Q: The target is a Tat pathway signal protein from Roseibium, possibly just one domain of it: MPAALFRSGALTGLTAASLALSLSMGSAMAEGNAAKPLALELNKATDTQTGCLLTFVGKNETGLPLSSVAYELVLFDKDGLVERMSAFDFGSMPDGKTFVRQFELKGSKCPGLSQILVNGAARCEQADPVQGAENTCVSALAPTSRTDIAFIK

The starting design is a 69-residue minibinder: MNIFDRIKDKKLLEAARFIDDYKKNKGEYLKVFPLGGSSDFSFSISYPDGRSAIYQTDELLELYKELKK

Modelled complex:
Amino acid sequence: MPAALFRSGALTGLTAASLALSLSMGSAMAEGNAAKPLALELNKATDTQTGCLLTFVGKNETGLPLSSVAYELVLFDKDGLVERMSAFDFGSMPDGKTFVRQFELKGSKCPGLSQILVNGAARCEQADPVQGAENTCVSALAPTSRTDIAFIK
Amino acid sequence: MNIFDRIKDKKLLEAARFIDDYKKNKGEYLKVFPLGGSSDFSFSISYPDGRSAIYQTDELLELYKELKK
Repeated sequence: MPAALFRSGALTGLTAASLALSLSMGSAMAEGNAAKPLALELNKATDTQTGCLLTFVGKNETGLPLSSVAYELVLFDKDGLVERMSAFDFGSMPDGKTFVRQFELKGSKCPGLSQILVNGAARCEQADPVQGAENTCVSALAPTSRTDIAFIK
Repeated sequence: MNIFDRIKDKKLLEAARFIDDYKKNKGEYLKVFPLGGSSDFSFSISYPDGRSAIYQTDELLELYKELKK
């Protein structure tokens, strides 16, 4: 009786507890922070004769049609210094529609840029206003990049 | 109040007004945004095809000089 309890109780229980902890990562990765995102991807950066052409592809999945969206973006150079801060006017973002917007940065070359930060919304107007959703343009924003230039908030 | 009335620099205001009038006759629109936490501005010109060009103050003044000549 004492020898069987001594062998079975201490070692096998710890192994089972370790397996249970390894599966907890899914709850931390839930989309609860921005369940219905405003997706915005920096899709391409193309040098032009006079600057850098940035192409954004976005989709408003928030369920809130937005009639006028502009972001204050901070652009960093390769040394991590602020090169410029400017307002980018994306215009309307209808609910559920994929859209493309292009912006030429006069006087900037694409290889000189390292990062674009969403500093805030310069304008966030709802087509059908919902109280308490005035910050949707930033709070729901999910920035991504397919380029060497990072795009973050 | 018109956003142009917020521009205190006389040369910049003159440039912005000129470019606004010049561009709108071509279906192109100057937009002016105050930058948060500063007295500076961001400018853009929107084209009919949905593309925009982004100008800082000095770049807008250079555009003004080019368009006048």

Where do they meet?

A: Mostly along target strands. The binder's third strand pairs with target Gln102, Glu104 and Lys106 through the backbones of Ser52 and Ile54. Binder Lys31, Phe33, Leu35 and Ser42 cover a neighboring patch that includes target Glu72 and Met85 through Asp89. All structures and outcomes here are computed, with none measured in an assay. Each binder mutant is compared with the baseline, the best design so far.

Q: What does Phe33Gln/Ser42Arg do?

A: It is predicted to diminish binding sharply, and no reliable pose emerges. Phe33 normally covers target Ala70, Ala87 and Asp89, while Ser42 hydrogen-bonds to the target's Ala87 backbone. Lost nonpolar cover or crowding by arginine could be responsible.

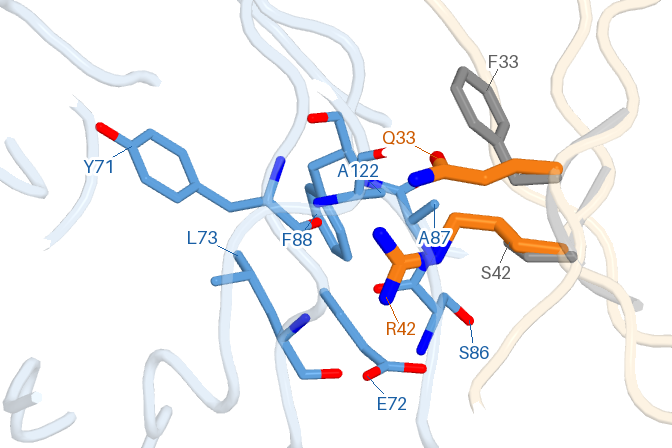
Phe33Gln/Ser42Arg overlaid on the baseline pose near target Glu72, Ser86 and Ala87, with old side chains gray, new ones orange and target residues blue. In every panel, a dashed line is a polar contact in that particular model; the text counts only contacts that most of the models share.

Q: And Ile54Val/Glu59Asn?

A: Predicted binding holds steady. Valine loses target Phe88 but keeps Phe103, Leu105 and the strand pairing. Position 59, in the second helix, gives up its salt bridge to target Arg84, which therefore seems dispensable.

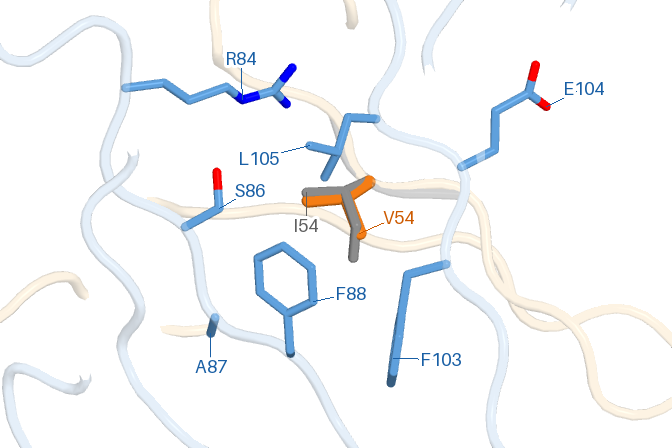
Ile54Val near target Phe88, Phe103 and Leu105.

Q: What about Gln56Trp/Glu59Thr?

A: Binding is predicted to stay about the same. Loop residue Gln56 rests on target Arg84, and tryptophan also reaches target Leu75 and Leu105. Threonine drops the salt bridge, so gains and losses may cancel.

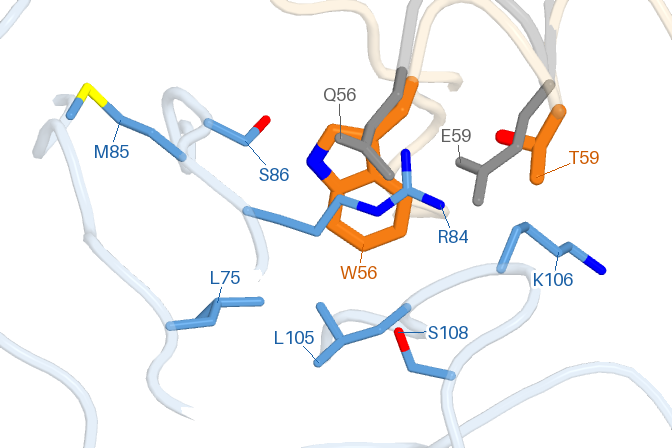
Gln56Trp/Glu59Thr near target Leu75, Arg84, Leu105 and Lys106.

Q: How does Lys31Tyr/Ser42Glu/Glu59Asn fare?

A: It is predicted to diminish binding greatly. Tyrosine forfeits the first strand's salt bridge to target Asp89. Glu42, on the second strand, pairs with target Arg84 but loses the hydrogen bond to Ala87. Asn59 was tolerated earlier, so suspicion falls on the other two.

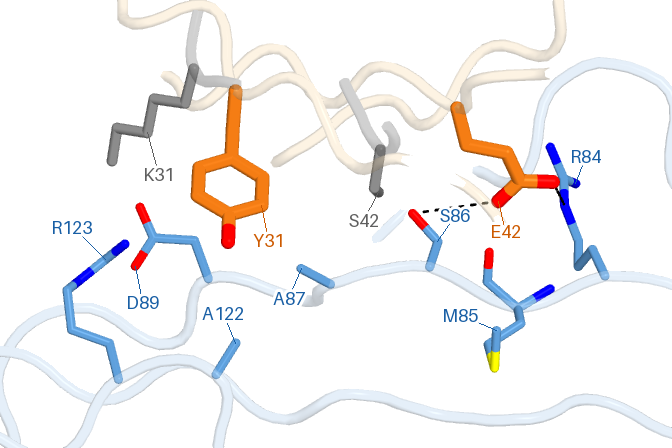
Ser42Glu and Lys31Tyr near target Arg84, Ser86, Ala87 and Asp89.

Q: And Ser52Gly/Glu59Gln?

A: No real shift in binding is predicted. Glycine loses contact with target Phe103, but the strand pairing needs only backbone atoms and survives. Gln59 trades the salt bridge for a hydrogen bond to the target's Lys106 backbone.

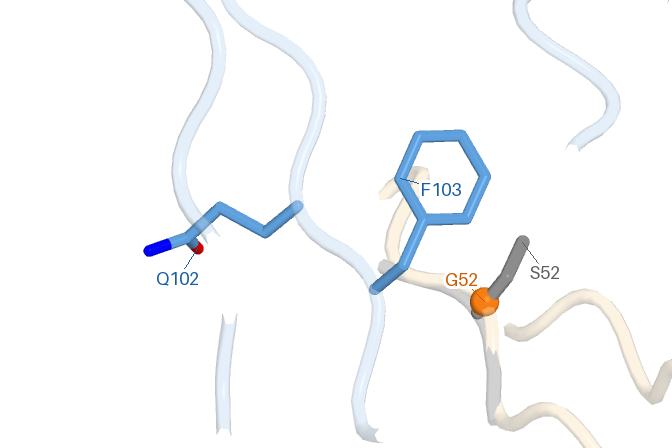
Ser52Gly beside target Gln102 and Phe103.

Q: What happens with Ile54Trp/Tyr55Asp?

A: The pair is predicted to diminish binding severely, leaving the pose uncertain. Tryptophan may fit poorly where isoleucine sits among target Phe88, Phe103 and Leu105. Aspartate also removes the ring lying against target Lys106.

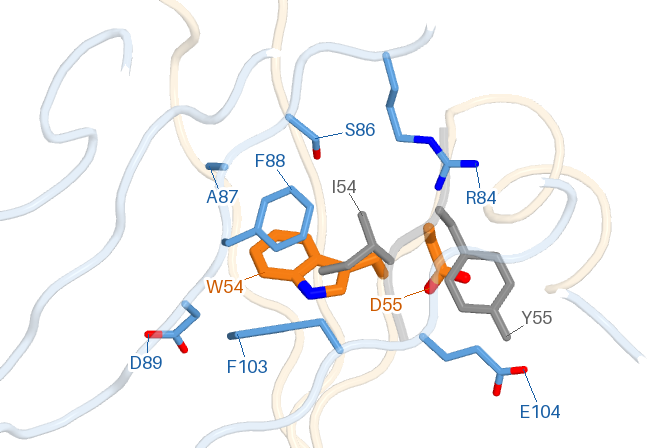
Ile54Trp/Tyr55Asp near target Phe88, Phe103 and Glu104.

Q: What about Gly36Pro/Arg51Ile?

A: Predicted binding is essentially unchanged. Proline has no backbone NH, and it rests against target Glu72 where glycine made a hydrogen bond. Ile51 keeps target Gln102 and adds target Leu53, while binder Leu35 loses some packing.

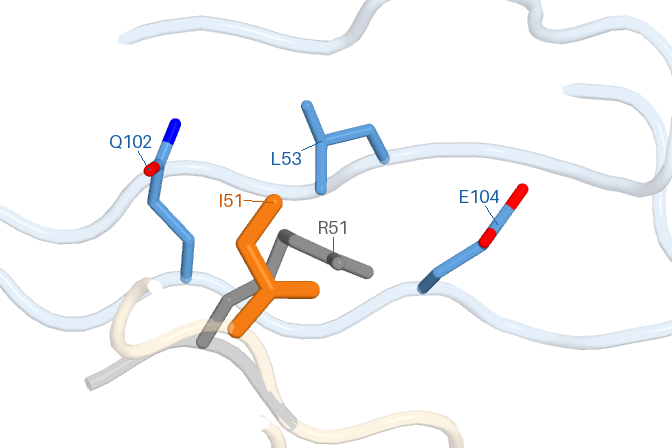
Arg51Ile near target Leu53, Gln102 and Glu104.

Q: And Leu35Met/Gly50Asp/Glu59Asp?

A: These are predicted to diminish binding markedly. Methionine keeps leucine's loop contacts with target Glu72, Met85 and Ser86. Neither aspartate holds a steady contact, and binder Ile54 loses its backbone bond to target Lys106, suggesting frayed strand pairing.

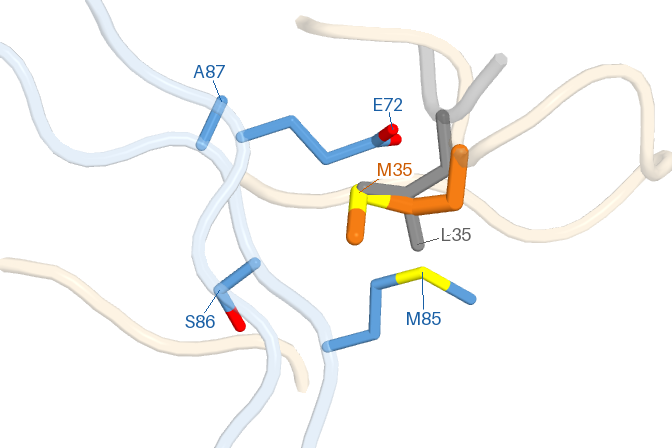
Leu35Met near target Glu72, Met85 and Ser86.

Q: What does Leu35Arg/Glu59His do?

A: It is predicted to diminish binding considerably. Arginine hydrogen-bonds to the target's Met85 backbone but gives up packing on Glu72 and Ser86. Histidine contacts target Gly107 in place of Arg84 and Lys106. Binder Lys31 also sits near target Arg123, where like charges may repel.

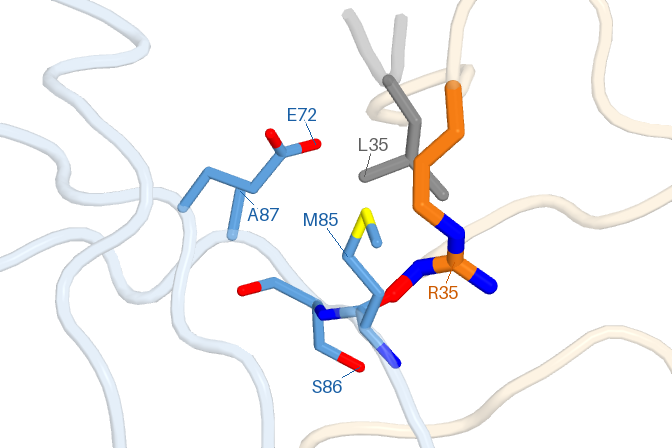
Leu35Arg near target Glu72, Met85 and Ser86.

Q: How about Arg51Gln/Ala53Leu?

A: Together they are predicted to diminish binding steeply. Gln51 touches target Leu53 and Gln102, as the tolerated isoleucine did. The binder's new leucine, like alanine, only grazes target Glu104 and Lys106, but neighboring Ile54 loses its backbone bond to Lys106. Added bulk may disturb the strand.

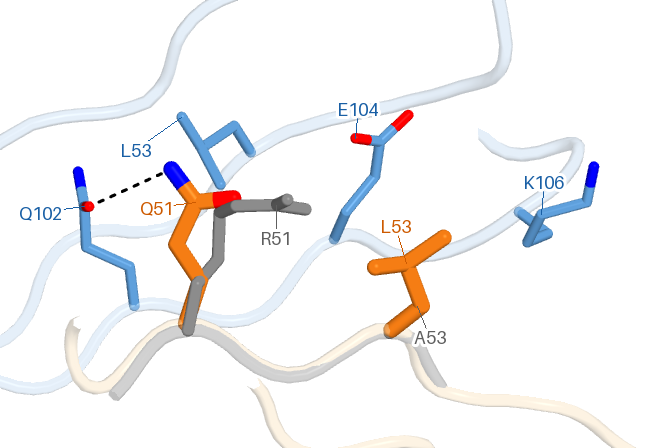
Arg51Gln/Ala53Leu near target Leu53, Gln102, Glu104 and Lys106.

Q: And Leu35Phe/Ala53Pro?

A: This mutant is predicted to diminish binding drastically, with no dependable pose. Proline may distort the strand between binder Ser52 and Ile54, and phenylalanine may not fit leucine's place against target Met85.

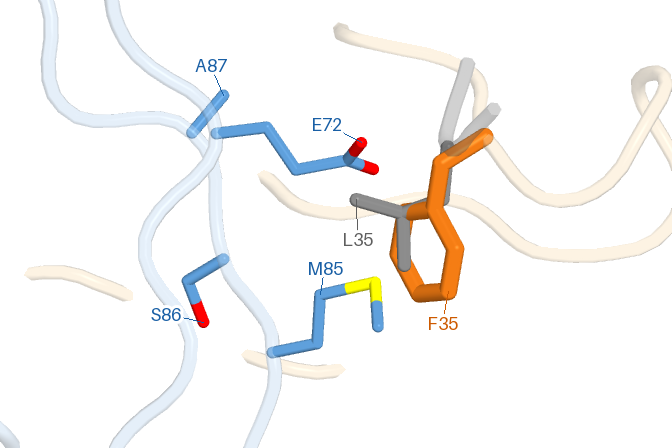
Leu35Phe overlaid on the baseline pose near target Glu72, Met85 and Ser86.

Q: What comes of Phe33Met/Ser42Glu/Arg51Phe?

A: It is predicted to diminish binding. Methionine keeps only target Ala87, and Glu42 again exchanges the Ala87 hydrogen bond for a salt bridge to target Arg84. Phe51 adds target Leu53 and Glu104, but binder Leu35 slips off target Glu72 and Met85.

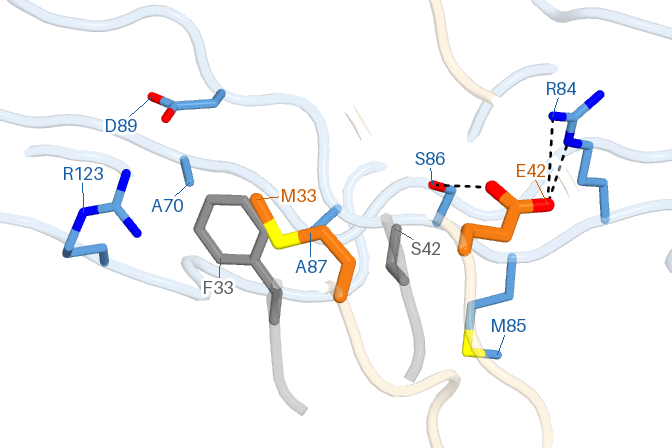
Phe33Met and Ser42Glu near target Ala70, Arg84, Ala87 and Asp89.

Q: And Phe33Ile/Glu59Gln?

A: The pair is predicted to boost binding and becomes the baseline. Isoleucine contacts only target Ala87, while Gln59 bonds to the target's Lys106 backbone. Binder Lys31 now packs against target Asp89, and binder Ile54 gains a backbone bond to target Arg84. Isoleucine's branched shape may suit the strand, but neither change is tested alone.

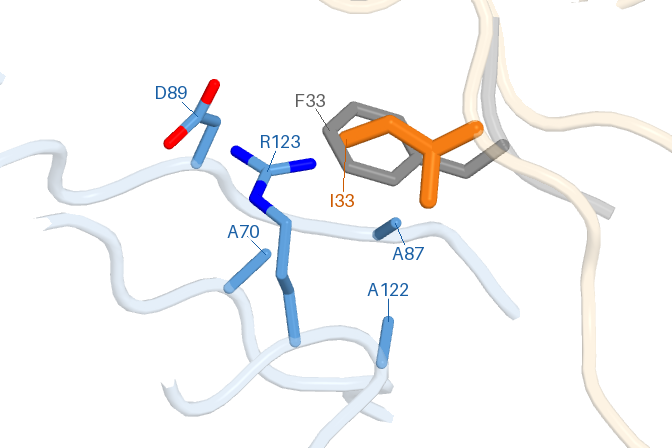
Phe33Ile near target Ala70, Ala87 and Asp89.

Q: What about Ala53Gly/Ile54Thr/Gln56Thr?

A: It is predicted to diminish binding heavily, and the pose is unresolved. Glycine may loosen the pairing strand, while Thr54 brings a hydroxyl toward the target's nonpolar Phe88, Phe103 and Leu105. Shortening Gln56 may also cost its contact with target Arg84.

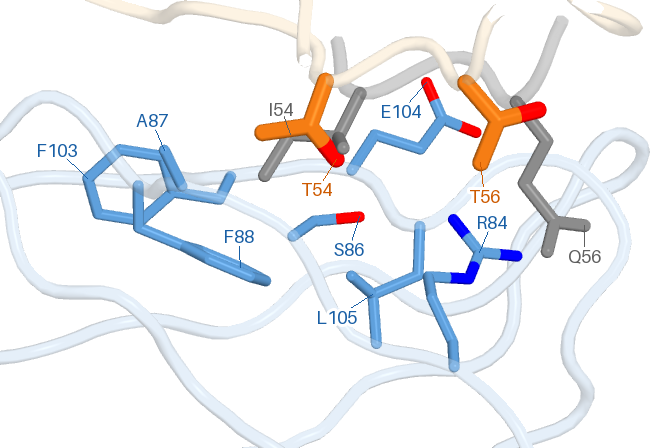
Ile54Thr and Gln56Thr near target Arg84, Phe88, Phe103 and Leu105.

Q: How does Gly36Pro/Gly37Ser/Arg51Ile fare?

A: It is predicted to boost binding, so all three changes join the baseline. Pro36 packs against target Glu72 and Ala122, and Ile51 adds target Leu53. Ser37 hydrogen-bonds to target Glu72, where Gly37 had no steady contact. Serine may replace the bond that proline removes, though the earlier neutral pair also had a different baseline.

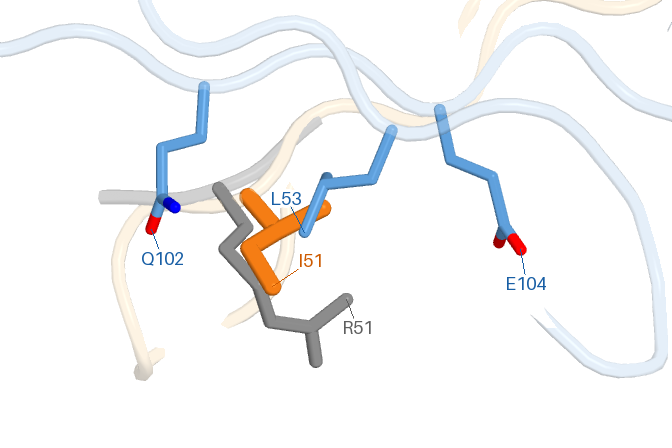
Arg51Ile near target Leu53, Gln102 and Glu104.

Q: And Lys23Val/Ala53Leu?

A: These are predicted to diminish binding substantially. Position 53 switches its packing from target Lys106 to Glu104. Position 23, in the first helix, makes no steady target contact either way, so leucine is the likelier cause, although valine could affect the fold.

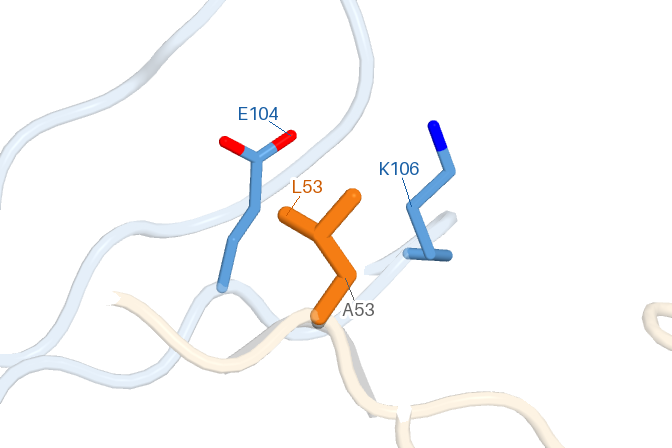
Ala53Leu beside target Glu104 and Lys106.

Q: What does Ile33Thr/Ser52Ala/Ala53Val do?

A: It is predicted to diminish binding strongly. Ala52 preserves serine's contacts, but Val53 also shifts from target Lys106 to Glu104. Threonine loses target Ala87 and just brushes Asp89, whose salt bridge with binder Lys31 disappears.

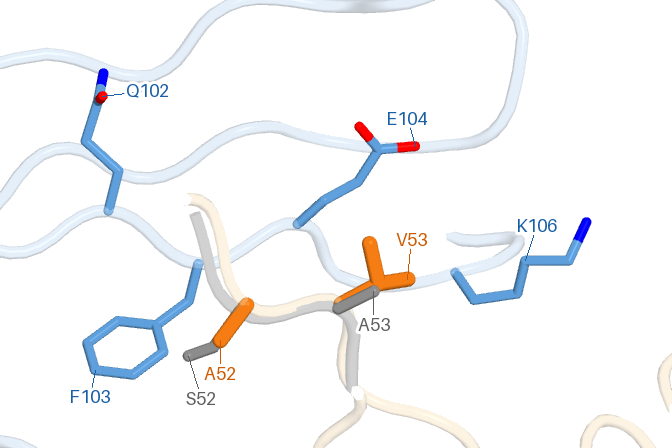
Ser52Ala and Ala53Val near target Gln102, Phe103, Glu104 and Lys106.

Q: What about Ser37Thr/Ser52Met?

A: This pair is predicted to diminish binding by a wide margin. Threonine packs against target Glu72 and Ser86 but loses serine's hydrogen bond. Methionine keeps the strand pairing and reaches target Asp89, perhaps displacing binder Lys31 and Ile33, which lose their salt bridge and packing there.

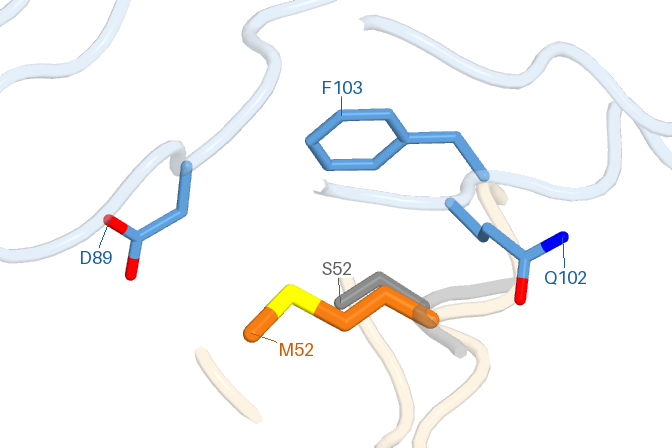
Ser52Met near target Asp89, Gln102 and Phe103.

Q: And Ser52Gln/Ile54Tyr?

A: Predicted binding stays level, so the baseline stands. Both new residues hydrogen-bond to the target's Asp89 backbone and keep the strand pairing. Tyrosine retains target Phe88 and Phe103 but loses Leu105, showing that position 54 can accommodate a ring.

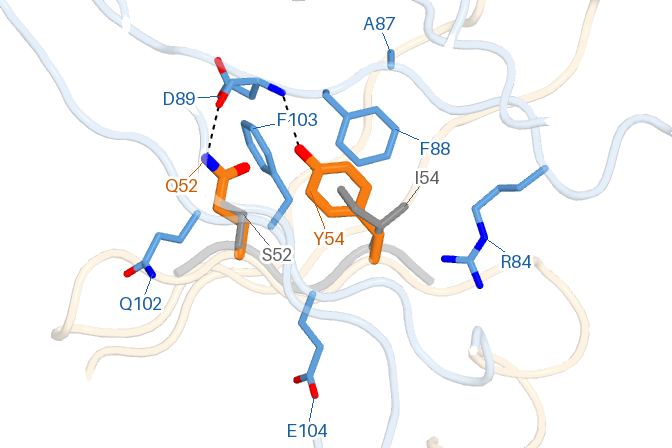
Ile54Tyr and Ser52Gln near target Phe88, Asp89 and Phe103.

Q: Which design comes out best overall?

A: The one carrying Phe33Ile/Gly36Pro/Gly37Ser/Arg51Ile/Glu59Gln, which has a confidently modelled interface and is predicted to bind better than the start: MNIFDRIKDKKLLEAARFIDDYKKNKGEYLKVIPLPSSSDFSFSISYPDGISAIYQTDQLLELYKELKK

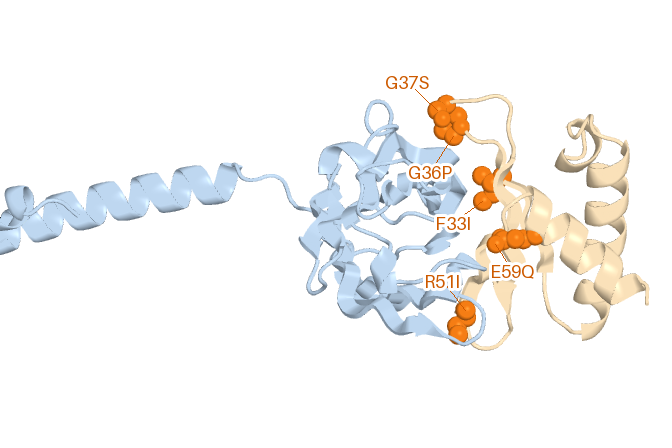
The final complex, with the target pale blue, the binder pale orange and side chains that differ from the start as orange spheres.

Q: What does this target want from a binder?

A: The predictions favor an intact strand pairing binder positions 52 and 54 with target Gln102, Glu104 and Lys106. Between them they favor alanine at 53, since every mutant replacing it fares much worse. Position 54 suits a largely nonpolar side chain against target Phe103, with isoleucine, valine and tyrosine all accepted.

On the neighboring patch, they favor Lys31 paired with target Asp89, Ile33 over target Ala87, and a small Ser42 bonding to that alanine's backbone. Leu35, Pro36 and Ser37 gather around target Glu72, supplying packing and a hydrogen bond. At the ends of the paired strand, Ile51 meets target Leu53 and Gln59 bonds to the target's Lys106 backbone.

The predictions argue against large charged residues at 42, polar ones at 33, replacing Leu35, and losing the salt bridge to target Asp89. Salt bridges to target Arg84 appear to offer little. Because the changes come in groups, these preferences for single positions remain inferences.